Side-chain changes in a minibinder against a G39P N-terminal domain-containing protein

The target was the replicative helicase inhibitor G39P N-terminal domain-containing protein from Pseudomonadota, modelled with this sequence: MSQYRNELLRNAERITRLHQRINETFPFRGENNEKLKEWEEACRTFHQEYDKLAFPGGLEGAYERILDGDTDAMEAAICFLECRPYFFRSGYMFKDILRIANRAPLTPDQRTRYQKVRSAFEAYKASRTATE

The starting design was a 94-residue minibinder: PSRETIKRGRKVIHDALWLMAMYEGPPPKYSPASRRELRADVRENLAGFTDDELRAALALLEEHQADGEDDDPDDAATVAMIAEIIREVLAERA

This is the structural model for those sequences.
């Protein structure tokens, strides 16, 4: 358990609610200008907030920070892999972070935690393809 | 590819994934018209990237596809759509 777990889960809930608001307003956007503006505002809010919510310290530049050995970014990456927060396109981010963190200058503790996550992921993939 | 080109390739994918949030309706889904609008917006966004940046993005998407799908077939369809659009744009520029 790390210092980023609560932040990751709370932010994932916020992204999910913002995306839900887009979905709630989408079917009615053609009815009148008020409904169109509701959908546009939902999209704008999602667009404005996603980057800062998707990864601690912001998603922009996050992968470079991890690769460069930024202490906070590396710990946040390991926490992301351990928590596997669920939100719009977080599965794509999980695979990206799994590849990027492998190349980062992790501490011995972070490397041990990373390897545990990596082993679990490989076991999951193997169980999905174990049909003959 | 250079480190900067790979970073730009990730941005190609990120921007396309962002655009999809605007066009996804509630299950079971969005109309064919919304799908066409999404594809047009993705293509327009790709105009700001070089061929090398688009090829880097395509390589990243192909790595993602090779890892297999975890538990979300909609993510697989999304990755495939973005890769298809990138291939179309690169072919048009050739």
């Amino acid at each position: 358990m790390s210092q980023y777990r609560n932040e990751l889960l709370r932010n994932a809930e916020r992204i999910t609610r913002l995306h839900q608001r887009i979905n709630e307003t989408f079917p009615f956007r053609g009815e009148n200008n008020e409904k169109l503006k509701e959908w546009e505002e939902a999209c704008r809010t999602f667009h404005q907030e996603y980057d800062k919510l998707a990864f601690p310290g912001g998603l922009e530049g996050a992968y470079e920070r991890i690769l460069d050995g930024d202490t906070d970014a590396m710990e946040a990456a390991i926490c992301f892999l351990e928590c596997r927060p669920y939100f719009f396109r977080s599965g794509y981010m999980f695979k990206d972070i799994l590849r990027i963190a492998n190349r980062a200058p992790l501490t011995p503790d972070q490397r041990t935690r990373y390897q545990k996550v990596r082993s679990a992921f490989e076991a999951y993939k193997a169980s999905r393809t174990a049909t003959e | 590819p250079s480190r900067e080109t790979i970073k730009r390739g990730r941005k190609v994918i990120h921007d396309a994934l962002w655009l999809m949030a605007m066009y996804e309706g509630p299950p079971p889904k969005y109309s064919p018209a919304s799908r066409r609008e999404l594809r047009a917006d993705v293509r327009e966004n790709l105009a700001g990237f070089t061929d090398d940046e688009l090829r880097a993005a395509l390589a990243l998407l192909e790595e993602h596809q090779a890892d297999g799908e975890d538990d979300d077939p909609d993510d697989a369809a999304t990755v495939a759509m973005i890769a298809e659009i990138i291939r179309e744009v690169l072919a048009e520029r050739a």

The site had an aromatic patch, including target W39, F46, H47, Y50 and F88, and a basic stretch, with target K95, R99 and R128 near Y92. Binder helix 1 lay against the aromatic patch, while helix 3 and the acidic loop after it met the basic stretch. Binding was never measured, and every structure and outcome here was a computed prediction. Each candidate was made from the running best, initially the starting design, and compared with it.

1. When E24->F/D75->R was made, predicted binding to the target went down sharply. Binder E24, in a loop, had grazed target H19, N23 and F88, and D75, on helix 4, had grazed target G91. The candidate could not be placed reliably. An arginine may have been unwelcome near target R89 and K95, but neither mutation was tested alone.

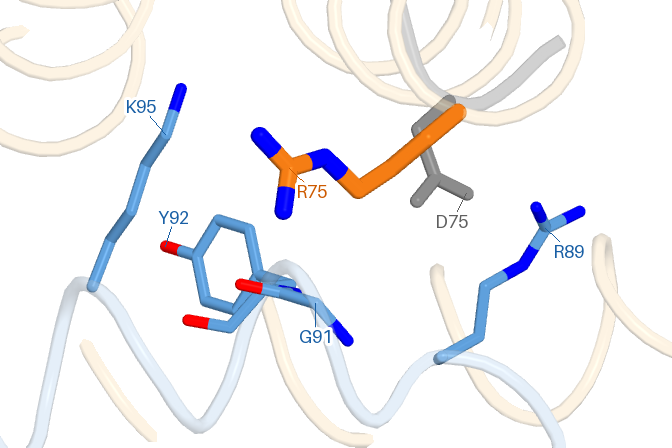
D75->R laid onto the earlier pose, with the old side chain gray, the new one orange, and target R89, G91, Y92 and K95 blue. Each close-up shows one of several predicted models, with close polar atoms joined by dashes; only those that persist from model to model count as bonds in the text.

2. For H64->K/G68->W, the predicted consequence for complex formation was a large loss. Binder H64, on helix 3, had rested against target Y92 and K95, and loop residue G68 had made a backbone hydrogen bond to K95. No dependable complex emerged. Either a lysine beside the basic stretch or a bulky ring in place of a flexible glycine could have been responsible.

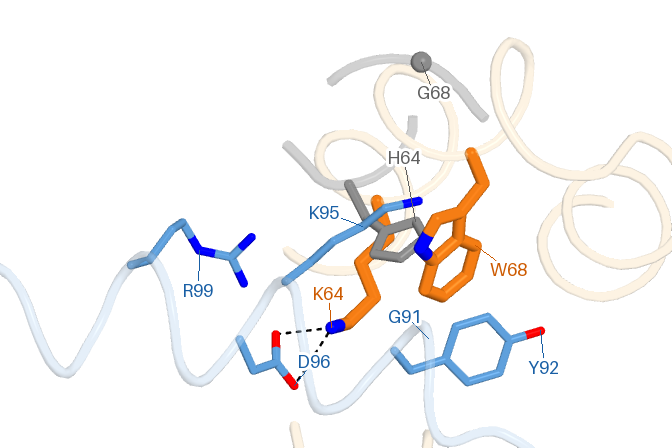
H64->K/G68->W with target Y92, K95, D96 and R99.

3. What H64->L did to predicted binding was weaken it greatly. This mutation alone, at the position facing target Y92 and K95, left the binder without a credible placement. Leucine offers hydrophobic surface but no side-chain hydrogen bonds, so the position probably needed a polar group, a flat shape, or both.

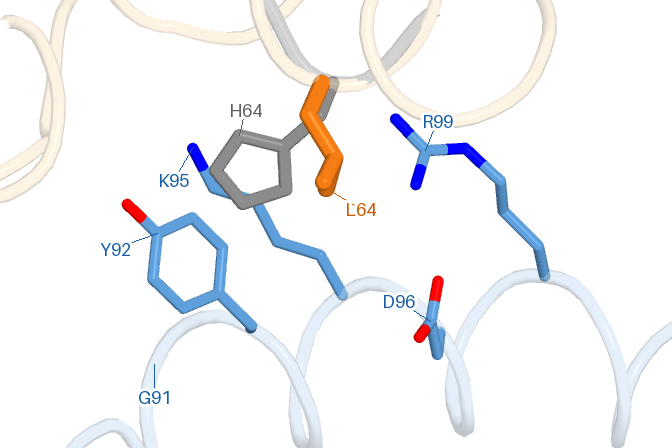
H64->L with target Y92, K95 and D96.

4. With P26->L/H64->W in the binder, predicted binding fell steeply. Binder loop residue P26 had only brushed target N23, whereas H64 had lain on target Y92 and K95. The new arrangement was too uncertain to interpret. Tryptophan may have been too large, although losing the proline could also have loosened its loop.

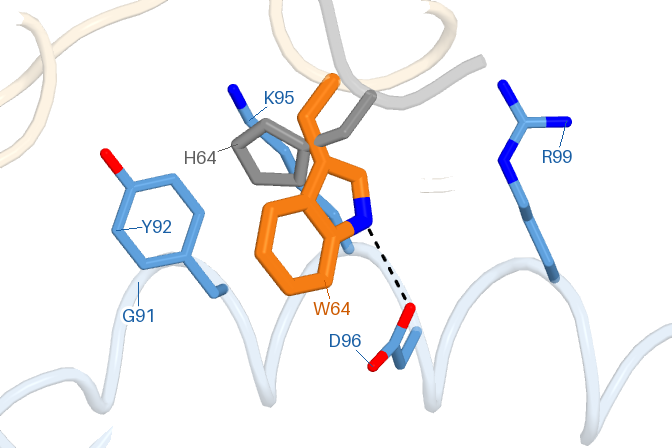
H64->W with target G91, Y92, K95 and R99.

5. The computed consequence of L17->F/D75->E was a gain in binding. On helix 1, binder L17 had contacted target R89, and F17 reached F88 and Y92 as well, as suits a ring among aromatic neighbours. Binder E75, one carbon longer than aspartate, hydrogen-bonded to the target backbone from R89 through Y92 and lay against R89 and G91. Either mutation could have helped, and both were carried into the new running best.

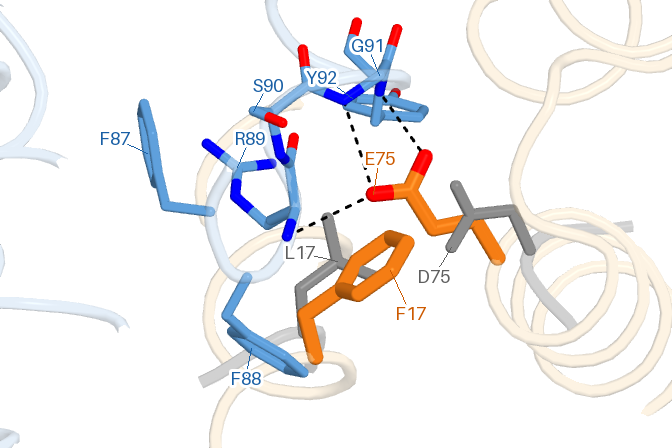
L17->F/D75->E with target F88, R89, S90, G91 and Y92.

6. What E69->D did to predicted binding was leave it about as it was. Binder loop residue E69 had formed a salt bridge with target R128 but sat near the like charge of E132. The shorter D69 only skimmed target K125 and R128, so lost attraction and relieved repulsion may have cancelled. The mutation was not kept.

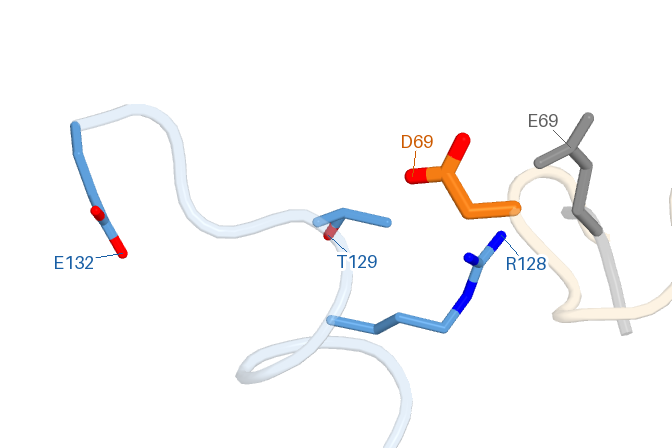
E69->D with target R128, T129 and E132.

7. When R10->K was made, predicted binding went down. Binder R10, on helix 1, had leaned on target Y63 and paired with E64, while K10 held no lasting contact. The salt bridges from binder R3 to target D68 and from binder K7 to target E60 also disappeared. Since the charge was unchanged, arginine's reach and flat guanidinium group were probably what mattered.

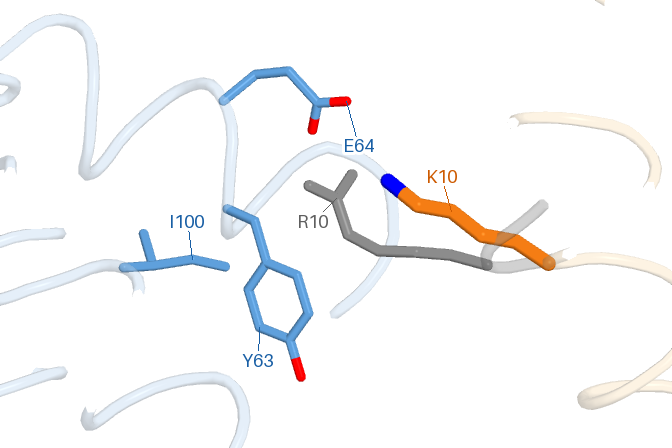
R10->K with target Y63, E64 and I100.

8. For W18->M, the predicted effect on complex formation was a gain. Binder W18, on helix 1, had contacted target F46 and H47 in the running best. M18 kept these, added Y50 and F88, and made a backbone hydrogen bond to H47. The flexible chain seemed to fit among the rings better than a rigid indole. Nearby, binder H14 engaged target R89 as binder E75 released it. This candidate became the running best.

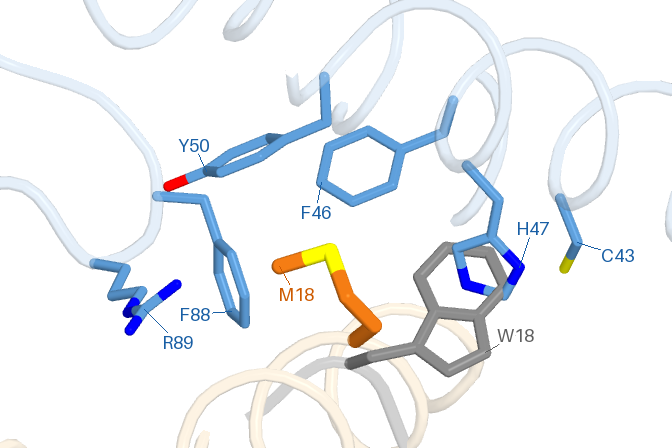
W18->M with target F46, H47, Y50 and F88.

9. What M22->Q/D71->A did to modelled binding was leave it essentially unchanged. On helix 1, binder Q22 kept methionine's contact with target C43 and its backbone hydrogen bond to W39, but traded packing against W39 and H47 for a hydrogen bond to H47. In the binder loop, A71 gave up a salt bridge to target R128. The lost contacts were apparently dispensable or offset, and neither mutation was retained.

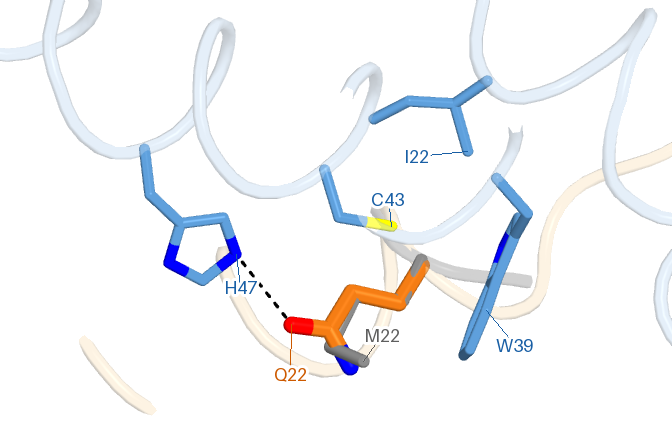
M22->Q with target I22, W39, C43 and H47.

10. With E24->G/H64->R in the binder, predicted binding stayed put, as did the running best. Binder G24 largely lost glutamate's contact with target F26. Binder R64 still lay against target Y92 and K95, replaced histidine's hydrogen bond to D96 with a salt bridge, and bonded to the Y92 backbone. Like histidine, arginine has a compact, flat polar group, which may explain its tolerance where the lysine, leucine and tryptophan candidates had fared badly, although those were built on an earlier design.

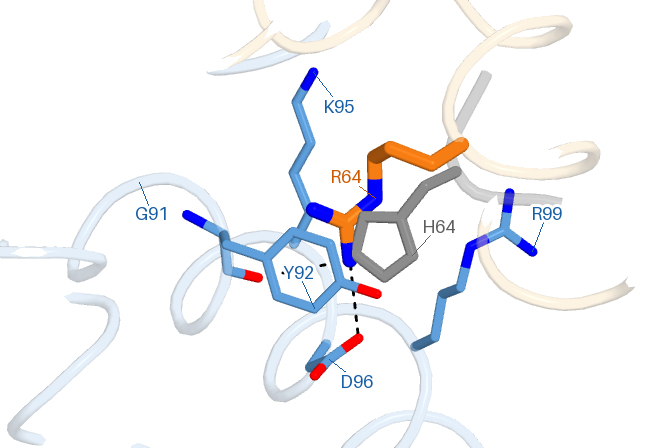
H64->R with target Y92, K95 and D96.

11. For E24->G/E75->D, the computed consequence was no real difference in binding. Binder G24 again barely reached target F26, and D75 lost glutamate's hydrogen bond to the backbone of target Y92. This suggested that F17 mattered more than E75 in candidate 5, though the accompanying mutation left room for doubt. The running best was unchanged.

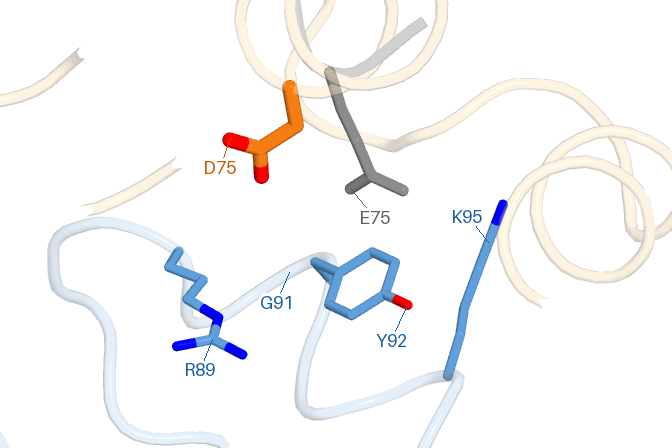
E75->D with target R89, G91, Y92 and K95.

12. What D41->E did to predicted binding was leave it much the same. Neither side chain at this position on binder helix 2 made a persistent contact with the target, so a conservative swap presumably had little to alter. D41 stayed.

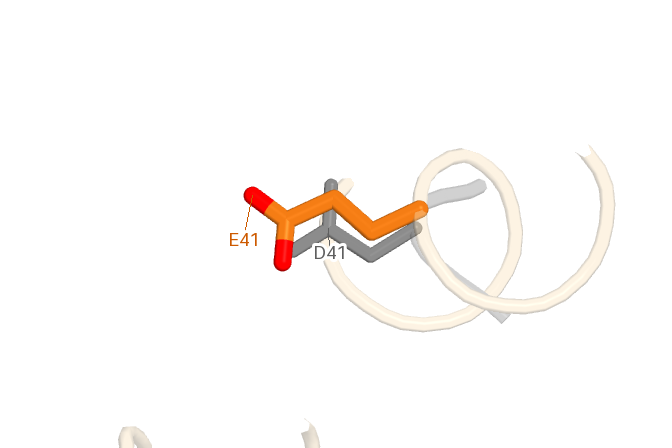
D41->E, with no target residue close enough to be drawn.

13. When E24->P/E69->G was made, predicted binding went up. Binder P24 kept the contact with target F26 and added N23, while binder A21 gained a backbone hydrogen bond to target H19. Binder E69 had by now only grazed target K125 and T129, and G69 was similarly loose beside F121, Y124 and K125. Proline may have steadied one loop, or glycine relaxed the other. Their effects could not be separated, and both entered the running best.

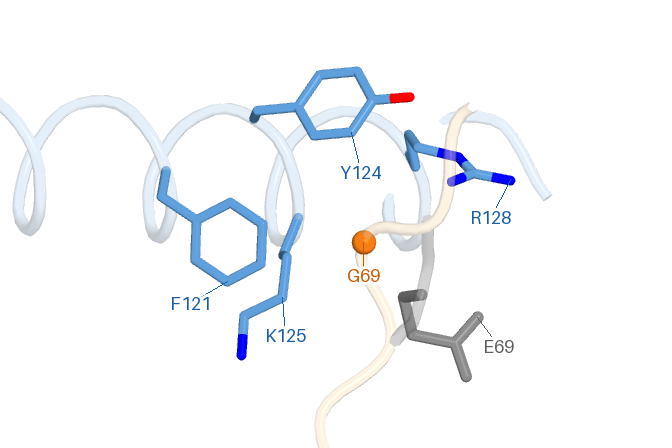
E69->G, with the old binder laid onto the new pose, beside target F121, Y124, K125 and R128.

14. R3->N made no appreciable difference to predicted complex formation. Binder R3, early in helix 1, had formed a salt bridge with target D68 and had both touched E64 and bonded to its backbone. N3 maintained none of this, suggesting that these peripheral contacts contributed little. It was not carried forward.

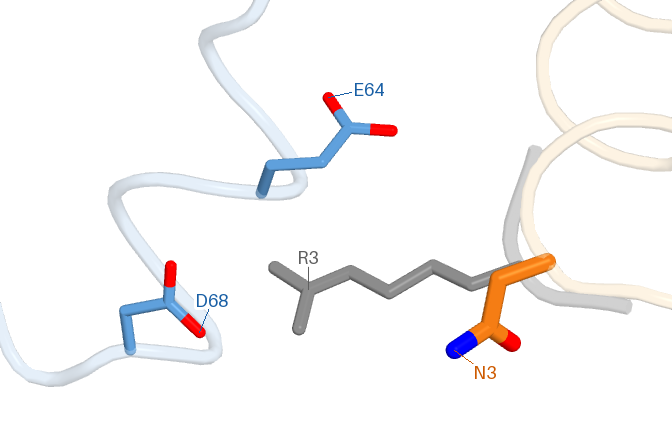
R3->N with target E64 and D68.

15. What M18->W/G68->D did to predicted binding was weaken it. Binder W18 held on to target H47 but lost F46, Y50 and F88. Binder D68 lost glycine's backbone hydrogen bond to target K95 and merely brushed K125. Candidate 8 had already favored methionine over tryptophan, so any additional cost of the aspartate remained uncertain.

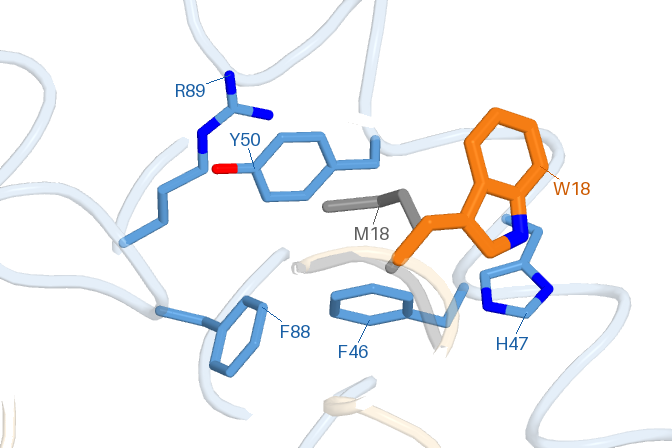
M18->W with target F46, H47, Y50 and F88.

16. With A21->L/E75->R in the binder, predicted binding dropped sharply. Binder A21, on helix 1, had nestled against target F46 and F88, and E75 had bonded to the backbone of target G91 and Y92. No trustworthy complex was obtained. Leucine may have crowded the rings, and arginine's side chain cannot accept hydrogen bonds as glutamate's does. Both candidates carrying R75 fared badly, but each had a second mutation.

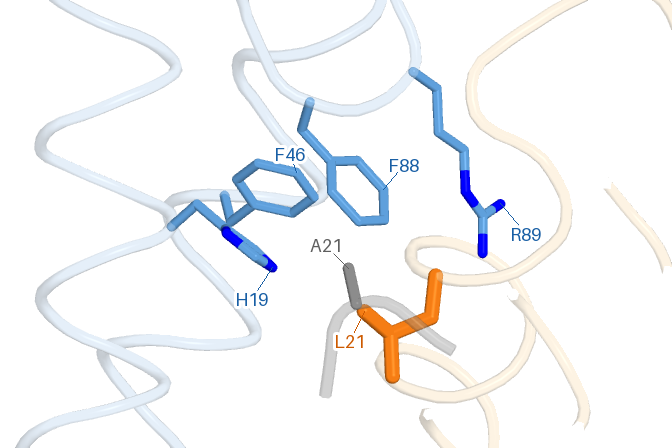
A21->L with target H19, F46, F88 and R89.

The overall best was candidate 13, which carried L17->F/W18->M/E24->P/E69->G/D75->E and was predicted to bind far better than the start, with a confidently modelled interface: PSRETIKRGRKVIHDAFMLMAMYPGPPPKYSPASRRELRADVRENLAGFTDDELRAALALLEEHQADGGDDDPDEAATVAMIAEIIREVLAERA

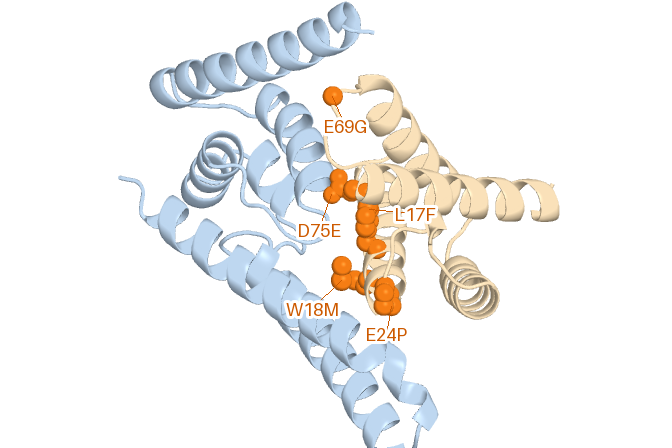
The whole final complex, with the target pale blue, the binder pale orange, and side chains that differ from the start as orange spheres.

The predictions favored a binder whose helix 1 fitted closely against the target's aromatic residues: a ring at binder position 17 for target F88, R89 and Y92, a flexible methionine at 18 for target F46, H47, Y50 and F88, and arginine at 10 against target Y63. Binder position 64 suited histidine or arginine beside target Y92, K95 and D96. Less certainly, because the evidence came from paired mutations, the predictions favored a small residue at binder position 21, an acid at 75, proline at 24, and glycines at 68 and 69. Binder positions 3, 22, 41 and 71 tolerated the changes tried. The predictions argued against lysine at 10, tryptophan at 18 and leucine at 64, and more tentatively against lysine or tryptophan at 64, added bulk at 21 or 68, and arginine at 75.